# Tuning a nanobody against an Aliidiomarina DUF3299 protein

This site posed a problem of mixed chemistry. Its helices and loops placed aromatic and aliphatic side chains beside carboxylates and backbone groups, so a binder had to cover greasy surface without leaving polar atoms stranded. The target was a DUF3299 domain-containing protein from Aliidiomarina, possibly just one domain of it.

Target: MIFQRSLVGLALLVFAGLQPLYADEKVYSIEWEDLMPAHILQMLDDIPMVEHDYSEDATDPFTDDWEDPYADAWNEILTSTEVVDAYENNIIRLPGFVVPLDVDDDQRVLSFFIVPYFGACIHVPPPPPNQLIYVADVDNAPPLRVESMYTAFWFTGRLKISEKQHDMGHAAYSMELLEMEKYQF

Starting nanobody: QVQLVESGGGSVQAGGSLRLSCAASGNTSRLLAMGWFRQGPGKEREGVASIITSGGSTYYTDSVKGRFTISQDNAKNTIYLQMNSLKPEDTAMYFCAGMVFAFSDLLSPRYYYYWGRGTQVTVSS

Predicted complex (target, then binder):
Amino acid sequence: MIFQRSLVGLALLVFAGLQPLYADEKVYSIEWEDLMPAHILQMLDDIPMVEHDYSEDATDPFTDDWEDPYADAWNEILTSTEVVDAYENNIIRLPGFVVPLDVDDDQRVLSFFIVPYFGACIHVPPPPPNQLIYVADVDNAPPLRVESMYTAFWFTGRLKISEKQHDMGHAAYSMELLEMEKYQF
Amino acid sequence: QVQLVESGGGSVQAGGSLRLSCAASGNTSRLLAMGWFRQGPGKEREGVASIITSGGSTYYTDSVKGRFTISQDNAKNTIYLQMNSLKPEDTAMYFCAGMVFAFSDLLSPRYYYYWGRGTQVTVSS
């Protein structure tokens, strides 16, 4: 038996074992608005710009007698738990920030929300429930600490429709995390 | 209710500088972010720069990076746009806008509810 046969056979086996875990599945790069229901997006588009060509009018919006005619629409946009199911069980990729939820004694993050921008849920009220994603399992994340909340990441994972209520916010989505990369801007 | 009032526009030669101001008044605690947008003749409004009011994170469209700087003075509820190395293509009506809820695209006009009337910037060659 010639030694060269053994080397060729071994090399083929090694290459066959190096495929990525999700190489056969399409990854949908999405934006946060893709997770917002079409009728909510339409409500956003139907709200006109607030013009201030009223400086000489009794209807000045800086007086106590002016009311916002779109307050009910804004309240629905901000509180809706309605979801988009087009990407359910698909692998998605989107950018965001980590908001720690469960943290161990060493300041390691055990679970988190993905939020669209830094400061959401922390310095300002949480985003609408369809603009929050819960991650319960950090096995595929880099070692996250509480200070990781200051870093933008790309999140790749399987999207689920699953609600998570927490003091920090209410998520209408969850993700089975597959990959997490620092956002290079 | 929030009112946004821009000032500081004008005419300048190419290579010059201008500083825009936007004073916010009313129930400003609703504002999660503020931004500068611009619209040239016959064009759609486009995002220029934005700032998250809490924490001060800033975002810029590519064509203005290194030339424009957005900043805020929270004591005055005012944002600024320092525009340096101005080019004729920067000529536009510049609008201040306020965002009331969280979205990832801080340069998309879709997600901004409150708007000023705008201030004209004209850059001559």

All structures and binding changes here were computed, and none was checked by measurement. Numbering runs sequentially along each chain, without an antibody scheme. Every substitution was in the nanobody, and each mutant was compared with the baseline, the best design up to that point.

## 1. Phe101Tyr

Phe101 sat in CDR3, with no assignable partners because the starting complex could not be modelled reliably. Introducing Phe101Tyr was predicted to raise binding, and the mutant became the baseline.

Tyr101 rested against the target's helical Trp74 and Leu78. A ring with a polar tip may have suited a partly exposed hydrophobic patch, though no hydrogen bond appeared to explain the hydroxyl's benefit.

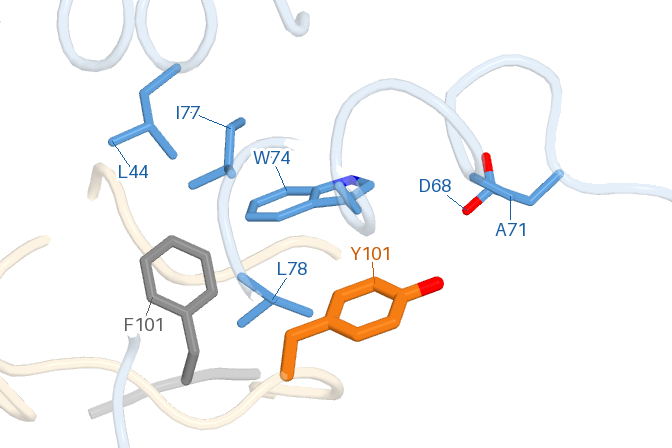
Phe101Tyr (old side chain gray, new orange) is shown with target residues in blue, including Trp74, Ile77 and Leu78. Here and below, any dashes link polar atoms that lie close in one sampled model; the text goes by what most predictions agree on, which may be fewer bonds.

## 2. Ser54Ala and Ser104Ala

Ser54 in CDR2 grazed the target's His123, while Ser104 in CDR3 lay against its Trp32 and Pro116 and hydrogen-bonded to Gln131. The double mutant was a stronger predicted binder than the baseline, and both substitutions were kept.

Ala54 settled onto His123, and Ala104 touched all three of the serine's partners without the hydrogen bond. Shedding hydroxyls may have made burial cheaper, but neither change was tested alone.

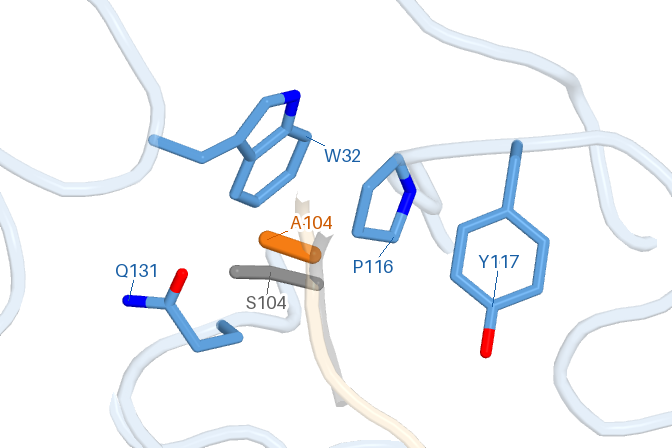
Ser104Ala is shown beside the target's Trp32, Pro116 and Gln131.

## 3. Ile52His, Phe103Asn and Leu106Ala

Ile52 (CDR2) and Leu106 (CDR3) both leaned on the target's Tyr117. Phe103 (CDR3) nestled among its Met36, Leu44, Trp74, Ile77, Leu78 and Pro128, with a backbone hydrogen bond to Tyr117. Of the two designs, the baseline was by far the better predicted binder.

The mutant had no credible docking arrangement. Putting an amide into Phe103's hydrophobic pocket was a likely cause, although the other substitutions also removed nonpolar surface.

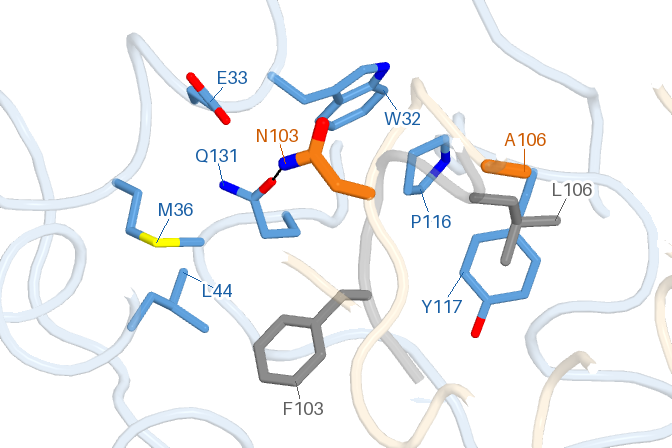
Phe103Asn and Leu106Ala are shown near the target's Met36, Leu44 and Tyr117.

## 4. Tyr101Met

Tyr101 covered the target's Trp74 and Leu78. As a result of Tyr101Met, predicted affinity fell sharply.

Met101 kept those partners and reached Ile77 and Pro128, but the nanobody shifted. Despite fresh contacts from its Ala102 and Tyr113, its Gln3 left the target's His52, and its Tyr59 left Tyr117 and Phe118. A flexible chain perhaps positioned the loop less well than tyrosine's ring.

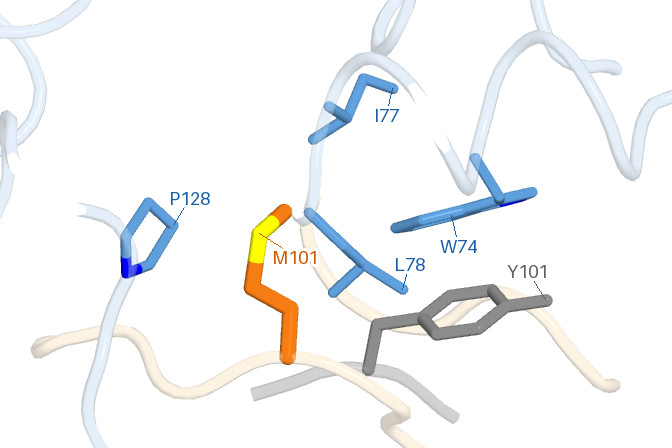
Tyr101Met is shown with the target's Trp74, Ile77, Leu78 and Pro128.

## 5. Tyr101Trp, Ala102Phe and Tyr113Gln

In CDR3, Tyr101 met the target's Trp74 and Leu78, and Ala102 skimmed Leu78, Tyr117 and the Val124–Pro128 stretch. Tyr113 touched the target's Ile47, Val50, Asp68 and Trp74, hydrogen-bonding to Asp68 and, backbone to backbone, to Val50. The combination appeared to impair modelled binding severely.

No dependable complex emerged. Enlarging two neighbors at once may have overcrowded the interface.

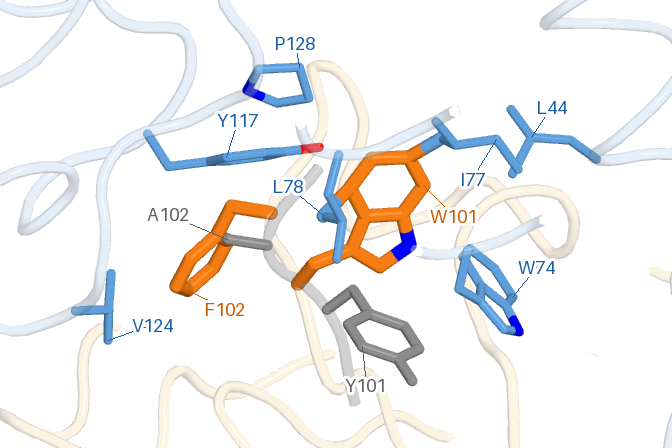
Ala102Phe and Tyr101Trp are shown near the target's Trp74, Leu78, Tyr117 and Val124.

## 6. Tyr59Leu

Tyr59 in CDR2 lay against the target's Tyr117 and hydrogen-bonded to the Phe118 backbone. Applied to the baseline, Tyr59Leu disfavored binding in the prediction.

Leu59 found no lasting partner, probably because it had neither tyrosine's reach nor its hydroxyl.

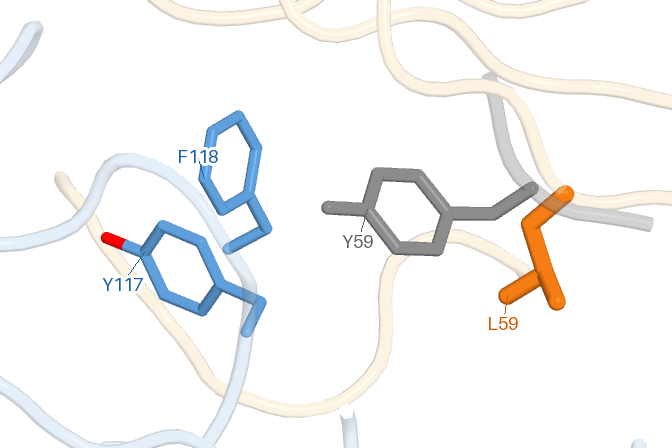
Tyr59Leu is shown beside the target's Tyr117 and Phe118.

## 7. Ala54Arg, Ala102Leu and Asp105Gly

Ala54 touched the target's His123, Ala102 only skirted Leu78, Tyr117 and the Val124–Pro128 stretch, and Asp105 in CDR3 had no consistent partner. Introducing these substitutions was predicted to raise binding, and all three entered the baseline.

Arg54 hydrogen-bonded to the His123 backbone. Leu102 fitted against Tyr117 and Val124 and made a backbone hydrogen bond to Tyr117, while Gly105 remained unengaged. Better filling of this loop surface may have outweighed the loss of the nanobody's Tyr59 contacts and of its Arg45 contact with target Met49, but individual credit could not be assigned.

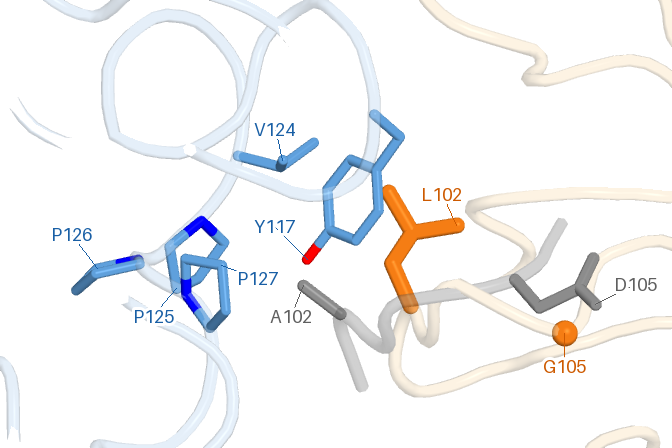
Ala102Leu and Asp105Gly are shown with the target's Tyr117, Val124 and Pro125.

## 8. Leu32Phe and Tyr101Thr

Leu32 in CDR1 touched the target's Val124, and Tyr101 spanned its Trp74 and Leu78. This mutant was a weaker predicted binder than the baseline.

Phe32 added Pro125, but Thr101 retained only Leu78, presumably being too short to cover both helical residues. Some contacts formed elsewhere, yet the nanobody's Phe103 lost target Leu44 and its Tyr113 lost the backbone bond to Val50. Either substitution could have contributed.

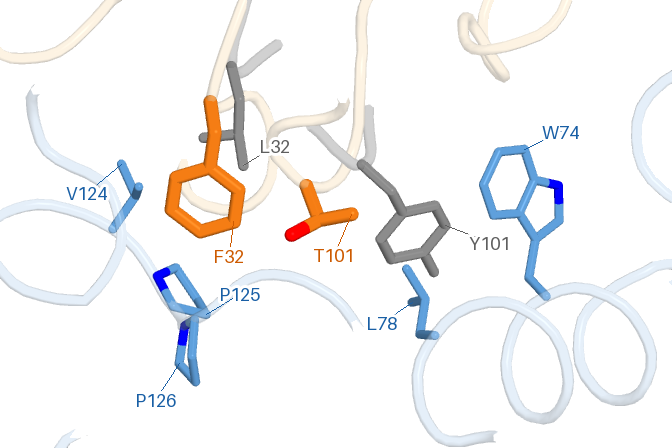
Tyr101Thr and Leu32Phe are shown near the target's Trp74, Leu78, Val124 and Pro125.

## 9. Tyr101Trp, Ala104Ile and Tyr111Lys

Tyr101 contacted the target's Trp74 and Leu78, and Ala104 its Trp32 and Pro116. Tyr111 in CDR3 hydrogen-bonded to target Glu33 and leaned on Leu44. Between baseline and mutant, the prediction strongly preferred the baseline.

The mutant could not be placed with confidence. Lysine might have paired with Glu33, but it sacrificed a ring, while tryptophan and isoleucine both demanded extra room.

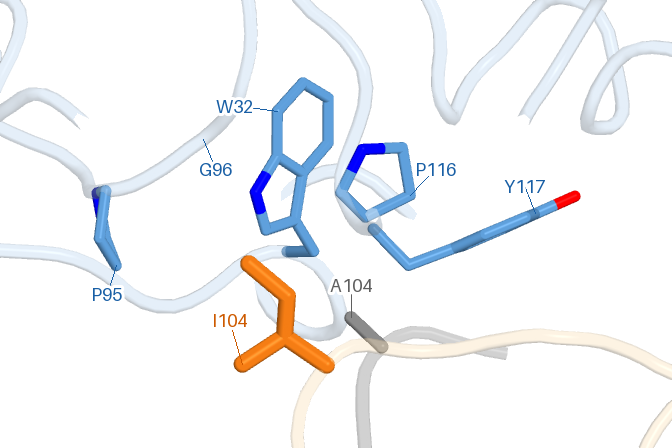
Ala104Ile is shown beside the target's Trp32, Pro116 and Tyr117.

## 10. Tyr112Gln

Tyr112 in CDR3 made only glancing contact with the target's Met49. With Tyr112Gln, expected affinity dropped steeply.

No reliable binding mode remained, which so light a contact could not explain. The ring may have supported the shape of CDR3 itself.

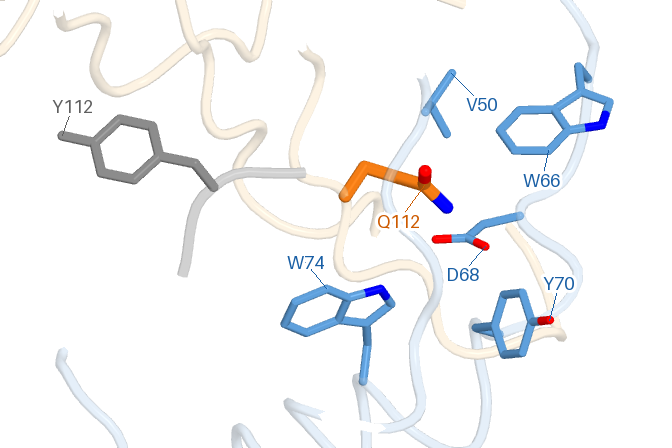
Tyr112Gln is overlaid on the earlier design's pose, near the target's Val50, Trp66, Tyr70 and Trp74.

## 11. Ile52Trp and Tyr101Trp

Ile52 rested on the target's Tyr117, and Tyr101 on its Trp74 and Leu78. Together the substitutions appeared to do great harm to modelled binding.

The complex was again unresolved, as in every mutant carrying Trp101. That suggested the indole was too bulky there, although it was never tested alone.

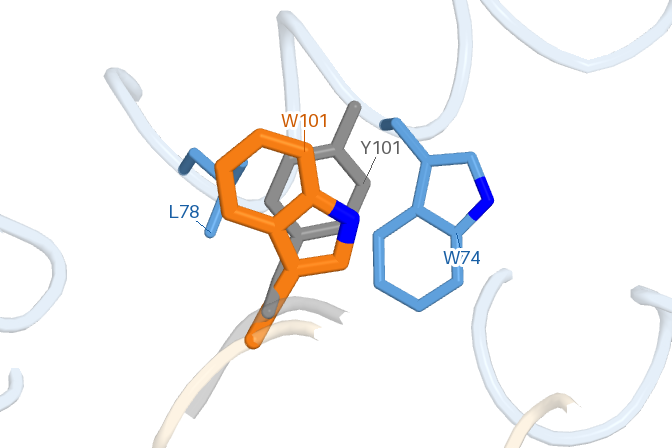
Tyr101Trp is shown with the target's Trp74 and Leu78.

## 12. Tyr113Pro

Tyr113 touched the target's Ile47, Val50 and Trp74 and shared a backbone hydrogen bond with Val50. Applied to the baseline, Tyr113Pro strongly disfavored predicted binding.

Pro113 kept that bond and Trp74 but lost the side-chain contacts with Ile47 and Val50. Proline restricts the backbone and lacks an amide hydrogen, so it may have strained this paired segment.

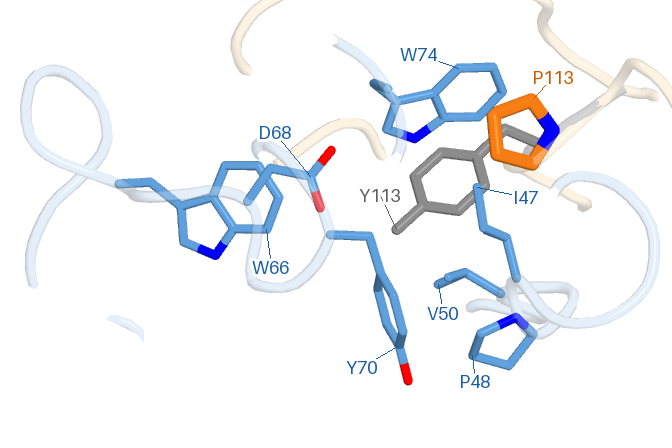
Tyr113Pro is shown near the target's Ile47, Val50 and Trp74.

## 13. Gly55Thr

Gly55 in CDR2 had no persistent contact with the target. Introducing Gly55Thr was predicted to raise binding, and it was carried forward.

Thr55 sat against the target's Phe118 and His123. Its compact side chain probably filled space that glycine had left empty.

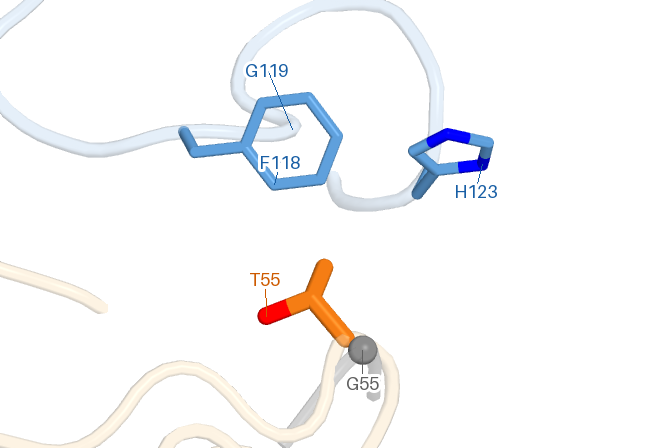
Gly55Thr is shown beside the target's Phe118, Gly119 and His123.

## 14. Arg110Thr and Tyr114His

In CDR3, Arg110 formed salt bridges with the target's Glu33 and Asp45 and lay along Leu41, while Tyr114 touched target Val50. The double mutant was a much weaker predicted binder than the baseline.

It yielded no trustworthy complex. Threonine could neither span nor neutralize the carboxylates, a plausible cause, though the smaller, more polar His114 may have added to the loss.

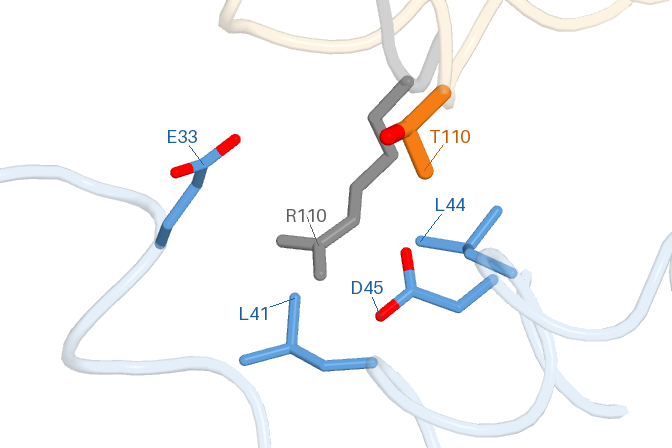
Arg110Thr is shown with the target's Glu33, Leu41 and Asp45.

## 15. Tyr59Asn, Tyr101Ile and Tyr112Phe

Tyr59 by now only brushed the target's Tyr117 and Phe118, Tyr101 covered its Trp74 and Leu78, and Tyr112 grazed its Met49. Of the two designs, the baseline was the better predicted binder.

Asn59 and Phe112 had no stable partners, whereas Ile101 kept Trp74 and Leu78 and added Pro128. Despite gains elsewhere, the nanobody's Phe103, Ala104 and Arg117 lost target Trp74, Pro116 and Tyr54, respectively. As with methionine, an aliphatic residue at 101 may have seated the loop differently, but it was not isolated here.

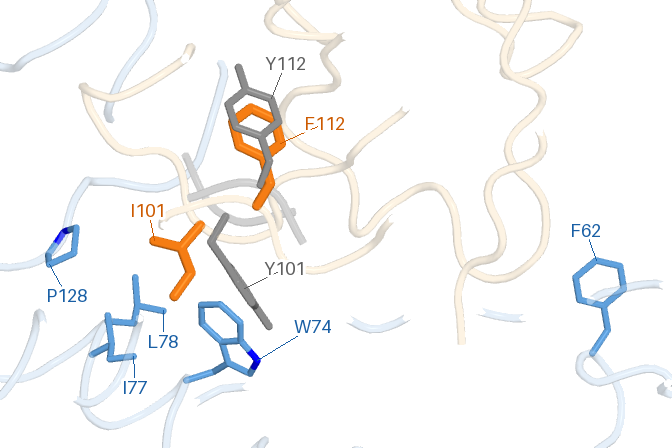
Tyr101Ile and Tyr112Phe are shown near the target's Phe62, Trp74, Leu78 and Pro128.

## 16. Tyr113Gln

Tyr113 lay against the target's Ile47 and Val50, with its backbone bonded to Val50. After Tyr113Gln, predicted affinity held about level, and the baseline was retained.

Gln113 preserved the backbone bond and touched Trp74 instead. The nanobody's Phe103 gained target Pro128, while its Arg117 lost Tyr54. Taken with the proline result, this suggested that backbone geometry mattered more here than the ring.

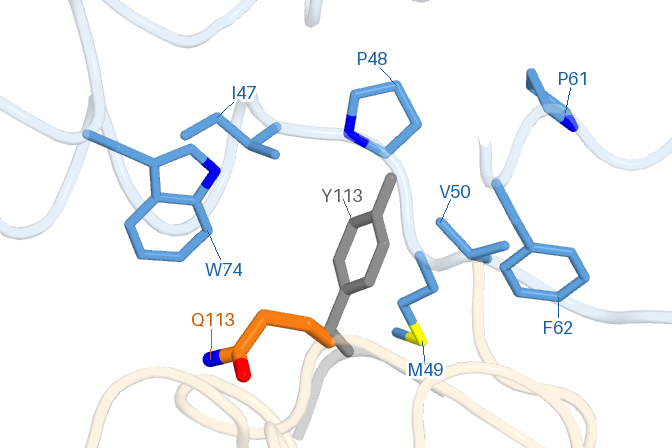
Tyr113Gln is shown near the target's Ile47, Val50 and Trp74.

## The best design and the target's preferences

Mutant 13 was the best overall, with a confidently modelled interface and far better predicted binding than the start. It carried Ser54Arg, Gly55Thr, Phe101Tyr, Ala102Leu, Ser104Ala and Asp105Gly.

Final nanobody: QVQLVESGGGSVQAGGSLRLSCAASGNTSRLLAMGWFRQGPGKEREGVASIITRTGSTYYTDSVKGRFTISQDNAKNTIYLQMNSLKPEDTAMYFCAGMVYLFAGLLSPRYYYYWGRGTQVTVSS

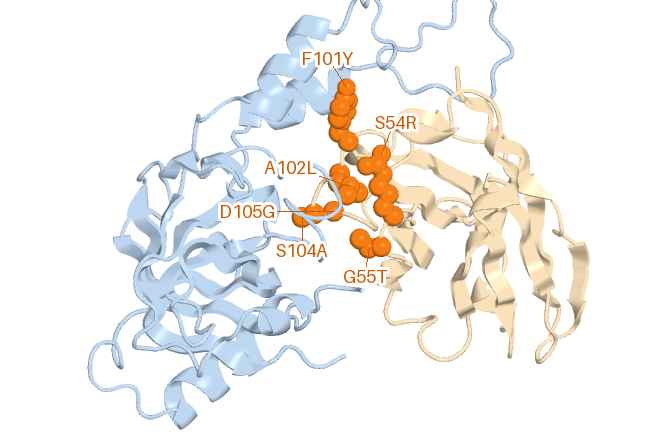
The final complex is shown with the target pale blue, the nanobody pale orange and side chains differing from the start as orange spheres.

The predictions favored a hydrophobic CDR3 center: Tyr101 on the target's Trp74 and Leu78, Leu102 on its Tyr117 and Val124, Phe103 among its Met36, Leu44, Trp74 and Ile77, and a small Ala104 against its Trp32 and Pro116. Alongside, the nanobody's Arg110 supplied charge for target Glu33 and Asp45, and its Tyr111 a hydrogen bond to Glu33.

In the model, the nanobody's Tyr113 and Trp115 paired with the target's Val50 backbone. From CDR2, Ile52 met target Tyr117, Arg54 ended up against Val124, and a compact Thr55 covered Phe118 and His123.

The clearest things to avoid, as predicted from single substitutions, were methionine at nanobody position 101, glutamine at 112, proline at 113 and, in an early baseline, leucine at 59. Evidence from combined substitutions also argued, less firmly, against other replacements for Tyr101, a polar residue at 103, extra bulk at 52 or 104, and removing the charge at 110.